# Side-chain changes in a minibinder against a Mucilaginibacter DUF1896 protein

The target was a DUF1896 domain-containing protein from Mucilaginibacter.

Target sequence: MKELLINKLYSYLLDNHLDLLIALQEDHRLTHYLETKVGSVKELYEGLQAESRPAYVIEALCLEELTRDLRPSRFEYMRSLLEQEFESEYQHMADSGILTYEVISLIGACEPVFEVFSFSEDNEDDKELKYALIGMIAEYLER

Starting binder: MSRDEELKEDLRDDFEDFLKKYGGLTEEDREEFYRELDREGDDRRIFLVFARFMLRAYARYKEEEERA

In silico complex, binder last:
Amino acid sequence: MKELLINKLYSYLLDNHLDLLIALQEDHRLTHYLETKVGSVKELYEGLQAESRPAYVIEALCLEELTRDLRPSRFEYMRSLLEQEFESEYQHMADSGILTYEVISLIGACEPVFEVFSFSEDNEDDKELKYALIGMIAEYLER
Amino acid sequence: MSRDEELKEDLRDDFEDFLKKYGGLTEEDREEFYRELDREGDDRRIFLVFARFMLRAYARYKEEEERA
Repeated sequence: MKELLINKLYSYLLDNHLDLLIALQEDHRLTHYLETKVGSVKELYEGLQAESRPAYVIEALCLEELTRDLRPSRFEYMRSLLEQEFESEYQHMADSGILTYEVISLIGACEPVFEVFSFSEDNEDDKELKYALIGMIAEYLER
Repeated sequence: MSRDEELKEDLRDDFEDFLKKYGGLTEEDREEFYRELDREGDDRRIFLVFARFMLRAYARYKEEEERA
């Protein structure tokens, strides 16, 4: 279970939190981070195993807990918004190999907007958040 | 009514709802927002005006909160 959850958390970071993954790798802290995080849910999965719960249920519950403080991802929100609302620019960034860098830079430029809304799962669908970010991205890209 | 005018009207309503929460703008600022919004004809620029005034209102709200 422990090794499986480490692999799933790594895949979650790769898919949803590439900014964090890169930062941890550069600081040589990735392995320690993954092991510490998964260790924090050890009592959870051992308890569920003792209750003979199905493996897929245990994995889902543990992954939900492991990612609770990682959701919502500003990186994935920004990447998706850029792909949806700035398709041509997104494709150029992807083709040029600078997409990840530009998304990280945009998160920094848009920090005040994320703070205004206290960006959370409760407001991921907020249209005013989306509108404000589109405006900020447009200004950033005109530089 | 054009699509741009519908968007502008919708953003005026959204901005007024935002101000009920953060209340940090003067009547002069509100009038400036409406003028700047009316001046833009491109959706992306219209959203930028909205973002700028929203951030201005929030910054004043936080400044006043810290002085209290």

All structures and binding effects described here came from computational prediction, not laboratory measurement.

## The first helix and the central face

The first candidate carried L7->Q + E28->A, at binder positions in helices 1 and 2 that had no steady target contact. The pair was a predicted loss for binding, so the starting design remained the incumbent. The complex could not be placed with confidence, and the original contacts offered no explanation.

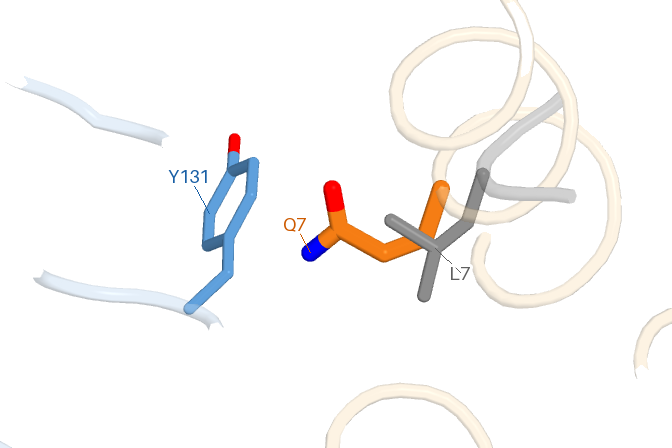
L7->Q beside target Y131, with the old side chain gray, the new one orange and target residues blue. Dashes in these pictures mark polar contacts in a single prediction; a bond that most other predictions lack is treated as absent in the text.

Next came R3->A + F47->A + L48->K + M54->V. Binder R3 had no steady contact. On helix 3, F47 lay against target Y131 and I134, L48 against G135 and E139, and M54 against V116, F117 and A132. With these mutations the binder was predicted to grip better, and it became the incumbent. K48 formed salt bridges with target E139 and E142, while binder R52 lost its bridge to E139. A47 kept the phenylalanine's partners, and V54 retained target F117. Charge pairing and reduced bulk plausibly helped, though neither was isolated.

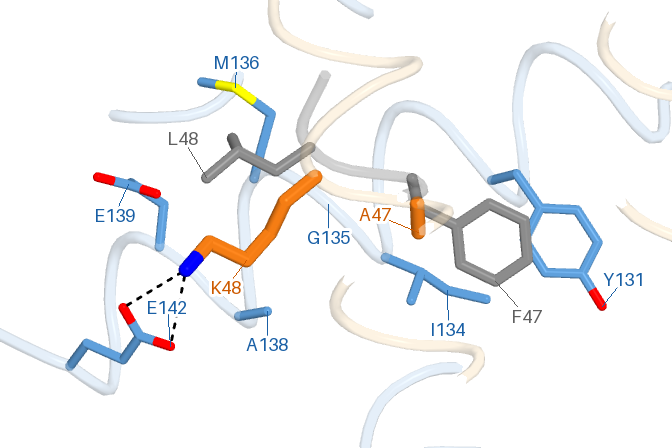
L48->K and F47->A with target Y131, I134, G135, A138, E139 and E142.

L7->Q was then tried alone, the leucine by now resting on target Y131. The mutation seemed to disfavor the modelled complex and was dropped. Glutamine still reached Y131, but its polar amide probably suited the ring less well.

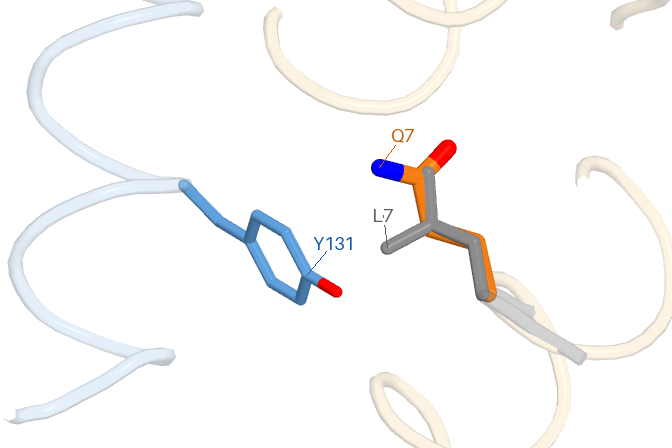
L7->Q next to target Y131.

In L7->W + L11->F + A47->W + Y58->I, the first three binder residues had touched target Y131, A47 also I134, and Y58 had met V116. This candidate was predicted to engage far less tightly than the incumbent, and no reliable pose emerged. The added aromatic rings may have crowded target Y131.

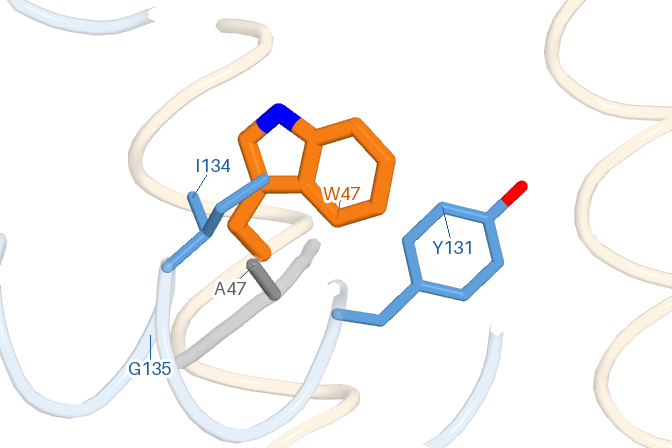
A47->W with target Y131, I134 and G135.

F50->W + L55->V altered helix 3, where F50 contacted target E128, Y131 and A132, and L55 contacted P112, V113 and M136. The predicted interaction gained strength, and both mutations were carried forward. W50 kept the ring's contacts and added a hydrogen bond to the target E128 backbone, which phenylalanine cannot donate. V55 retained only target M136, while binder V54 now reached V116. The new bond was a plausible cause, although the valine may have contributed.

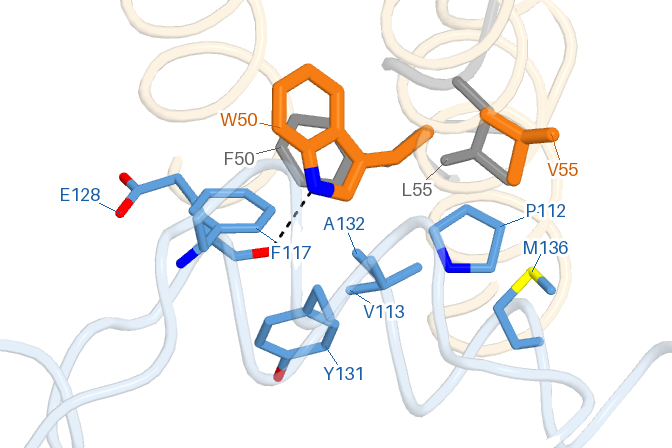
F50->W and L55->V with target P112, V113, F117, E128, Y131, A132 and M136.

## Around target E128 and F117

L7->R + D14->M replaced the leucine on target Y131 and an aspartate close to the like-charged target E128. In the prediction, this was a non-event for binding, and the incumbent stayed. R7 still lay on Y131, and M14 met target K127 and E128. Any relief of repulsion may have been offset elsewhere, as binder D10 lost its salt bridge to target K127 and binder Y22 its hold on V116.

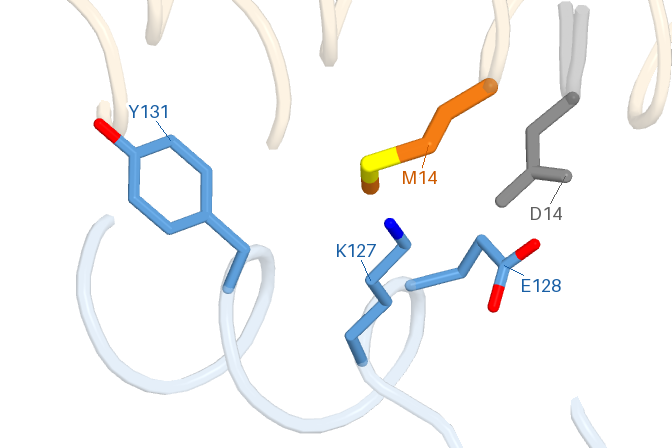
D14->M with target K127, E128 and Y131.

F18->V + W50->Y changed the binder phenylalanine on target V116 and F117, and the tryptophan bonded to target E128. The binder was expected to grip about the same, so neither mutation was kept. V18 retained V116, while Y50 touched target F117, E128 and A132 without the backbone bond. That bond thus appeared dispensable in this combination, perhaps because a ring still filled the site.

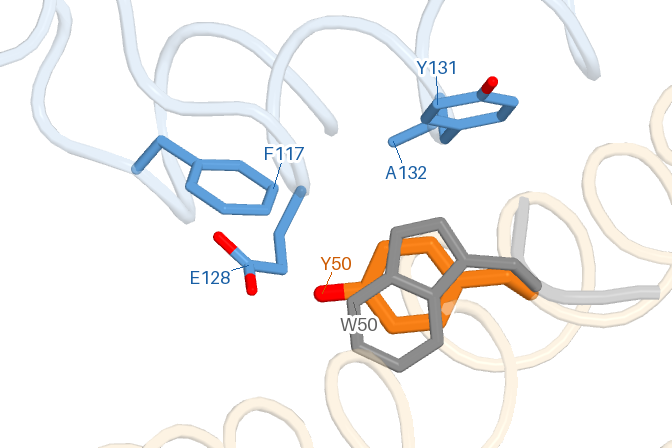
W50->Y with target F117, E128, Y131 and A132.

A47->H + V54->L enlarged the alanine on target Y131 and I134 and the valine on target V113, V116 and F117. Relative to the incumbent, the pair seemed to disfavor the computed complex. H47 kept the same partners, but L54 held only F117, and binder R44 lost its hydrogen bond to the target E85 backbone. The larger side chains may have kept helix 3 from seating closely.

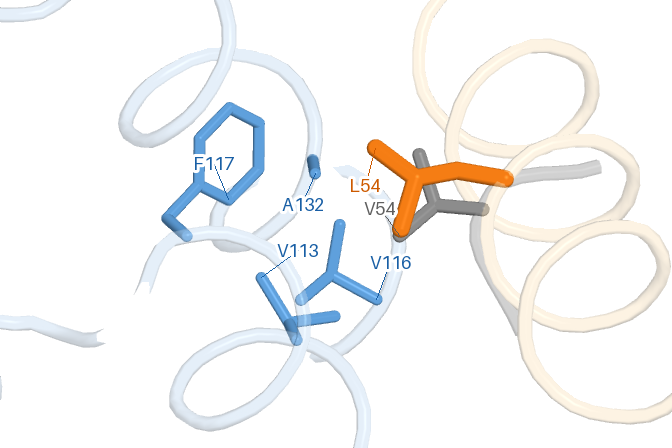
V54->L with target V113, V116, F117 and A132.

## Helix 3 and the flanking charges

R44->Y + A47->L + A51->I + Y58->W spanned helix 3. Binder R44 had bonded to target E85 and E89 and touched F86, while A47 met target Y131 and I134, A51 met A132, G135 and M136, and Y58 met P112, E115 and V116. The candidate was predicted to engage far less tightly and could not be positioned reliably. Added bulk at the alanines, close against the target helix, was one possible cause.

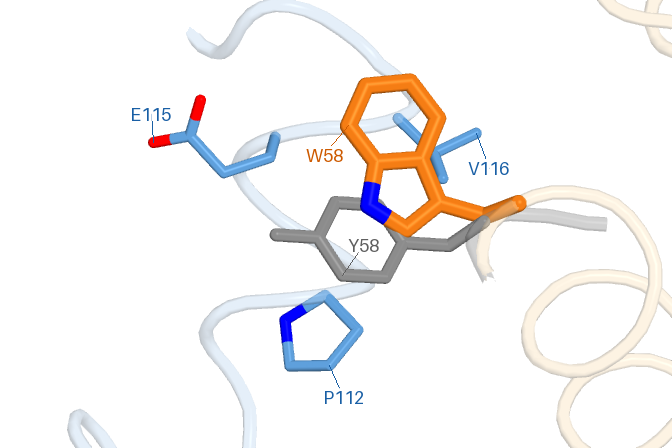
Y58->W, laid onto the earlier design's pose, with target P112, E115 and V116.

In L7->Q + D10->E + R39->A + E40->L, binder L7 had touched target Y131 and D10 had paired with target K127, whereas R39 and E40 had no steady partner. The modelled interaction lost a great deal of strength, leaving no trustworthy pose. L7->Q had already been unfavorable alone, but the contacts did not explain so large a loss.

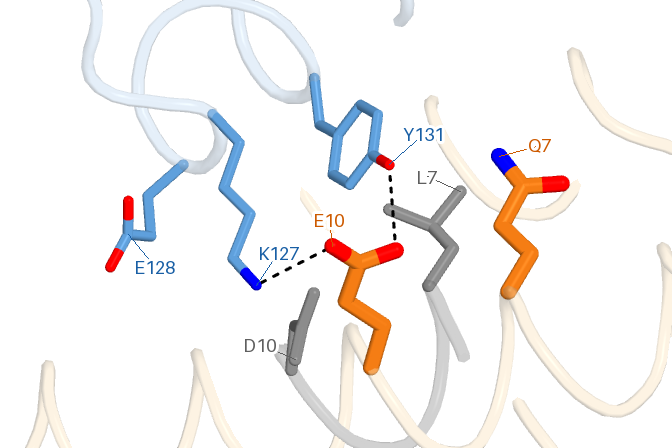
D10->E and L7->Q with target K127, E128 and Y131.

D43->E + R44->F + A51->R + Y58->N came next. Binder D43 had grazed target Y131, R44 had engaged E85, F86 and E89, A51 had met A132, G135 and M136, and Y58 had covered P112, E115 and V116. The set amounted to no predicted change in binding and was not retained. E43 hydrogen-bonded to target Y131 but approached the like-charged E85, and F44 met target F86, I134 and R143. R51 formed a salt bridge with target E139, and N58 a hydrogen bond with target E115. These gains may have balanced the loss of R44's polar contacts and of binder K48's bridge to target E142. Position 51 could evidently accept a long, flexible, positive side chain.

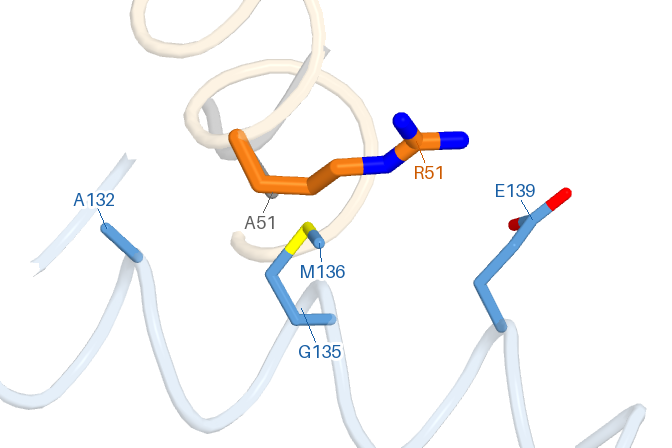
A51->R with target A132, G135, M136 and E139.

## The hydrophobic center and its edges

Y22->L + W50->K + A51->V + V54->G replaced the binder residues hydrogen-bonded to the target backbone at V116 and E128, the alanine on target A132, G135 and M136, and the valine on target V113, V116 and F117. This binder was predicted to grip far worse, and its placement was uncertain. Losing both rings and the valine probably stripped away much of the hydrophobic interface.

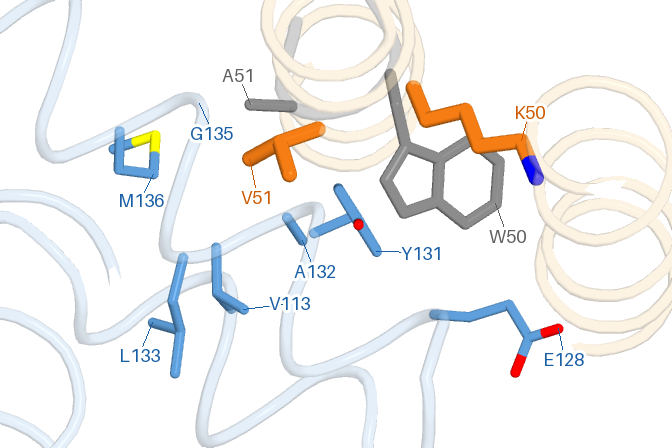
A51->V and W50->K, laid onto the earlier design's pose, with target V113, E128, Y131, A132, G135 and M136.

L7->M + A51->W + V54->W + Y58->W altered the leucine on target Y131 and the helix 3 residues facing target A132 to M136 and P112 to F117. The combination seemed to strongly disfavor the predicted complex, for which no dependable arrangement was found. Rigid indole rings probably could not fit where alanine and valine had sat.

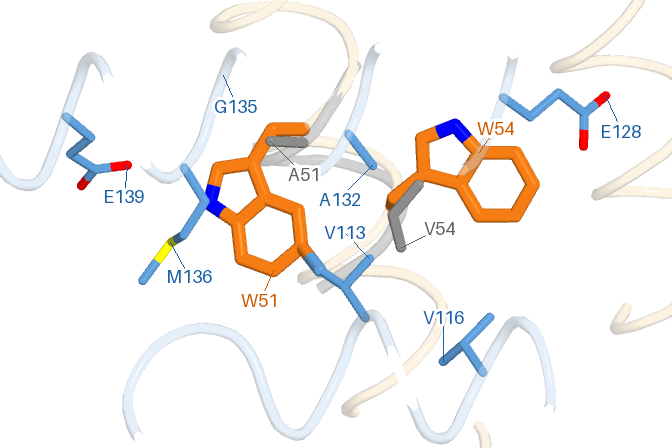
A51->W and V54->W with target V113, V116, A132, G135, M136 and E139.

W50->M, on its own, removed the ring that lay on target E128, Y131 and A132. The binder bearing it engaged less tightly than the incumbent in the model. Methionine kept E128 and A132 but lost Y131 and the backbone hydrogen bond, and binder K48 lost its bridge to target E139. Since the tyrosine candidate had held level without either that bond or Y131, a broad aromatic surface was probably what mattered.

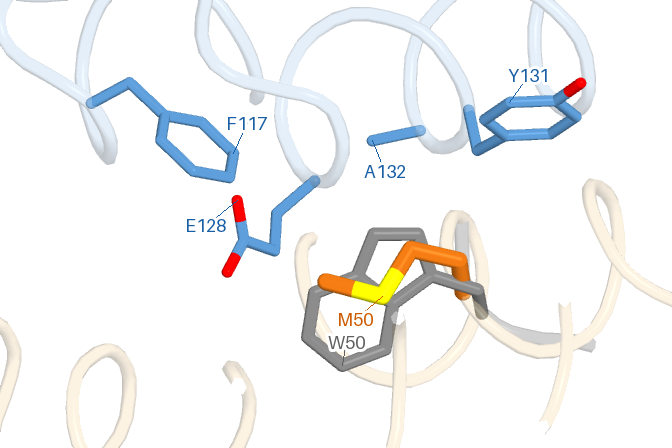
W50->M with target F117, E128, Y131 and A132.

In R44->L + A47->G + K48->R + A51->E, binder R44 had paired with target E89 and K48 with E139 and E142, while the alanines lay along target Y131 to M136. The computed interaction weakened sharply, and the pose was unresolved. Glutamate near target E139 may have been repelled where arginine had been tolerated, and glycine may have destabilized helix 3.

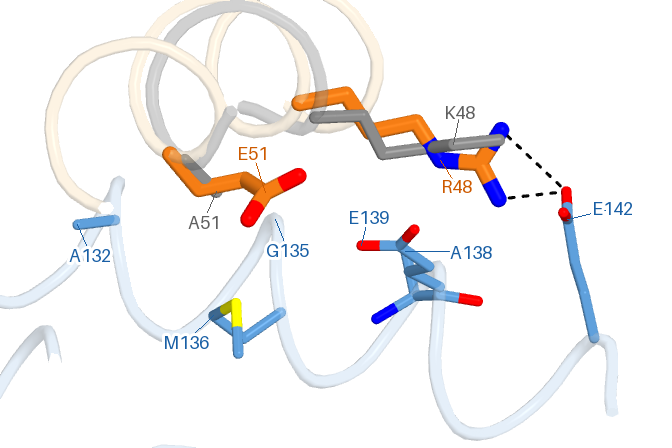
K48->R and A51->E with target A132, G135, M136, A138, E139 and E142.

A57->I changed a helix 3 residue with no steady target contact. It was a predicted gain for binding and became the incumbent. I57 reached target V116, probably extending the hydrophobic cover provided by binder F18, Y22, V54 and Y58. Binder D43 also gained a hydrogen bond to target Y131, although R44 lost its salt bridge to target E89.

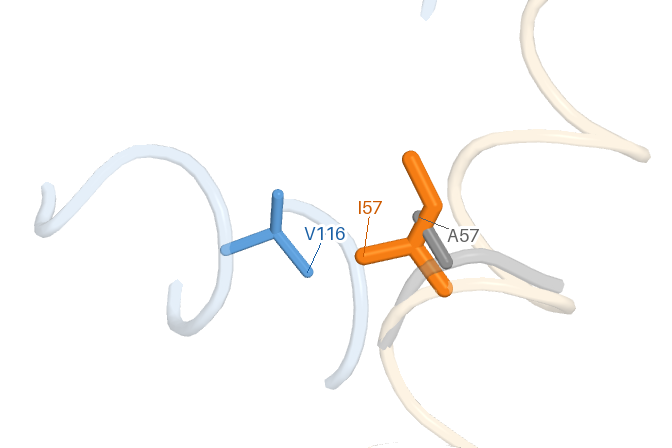
A57->I next to target V116.

## The interface as a whole

The best design carried R3->A + F47->A + L48->K + F50->W + M54->V + L55->V + A57->I. It was predicted to bind far better than the starting design, with a confidently modelled interface.

Final binder: MSADEELKEDLRDDFEDFLKKYGGLTEEDREEFYRELDREGDDRRIAKVWARFVVRIYARYKEEEERA

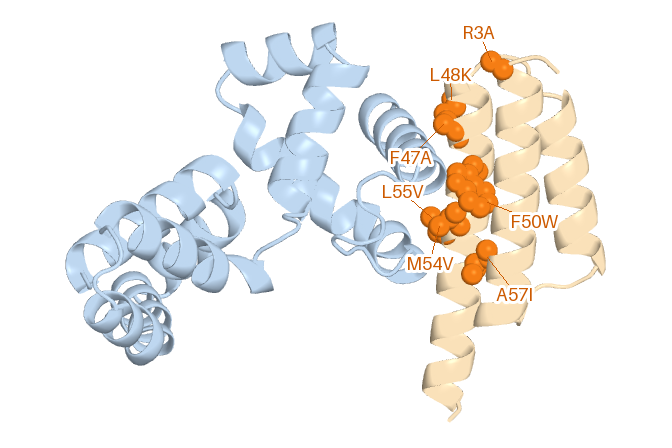
The final complex, with the target pale blue, the binder pale orange and side chains that differ from the start as orange spheres.

The predictions favored an interface carried by binder helix 3 and supported by helix 1. They favored an aromatic residue at binder position 50, against target E128, Y131 and A132, and leucine over glutamine at 7, on target Y131. The hydrophobic patch around target V113, V116, F117 and M136 suited compact valines at binder 54 and 55, with isoleucine at 57 and the rings of F18, Y22 and Y58 around V116. Alanine suited binder 47 and 51, close against the target helix, and lysine at 48 complemented target E139 and E142.

The predictions argued against glutamine at 7 and methionine at 50. Less certainly, since these mutations came only in combinations, they argued against glycine in helix 3, added bulk at 47 or 54, and branched, aromatic or acidic side chains at 51.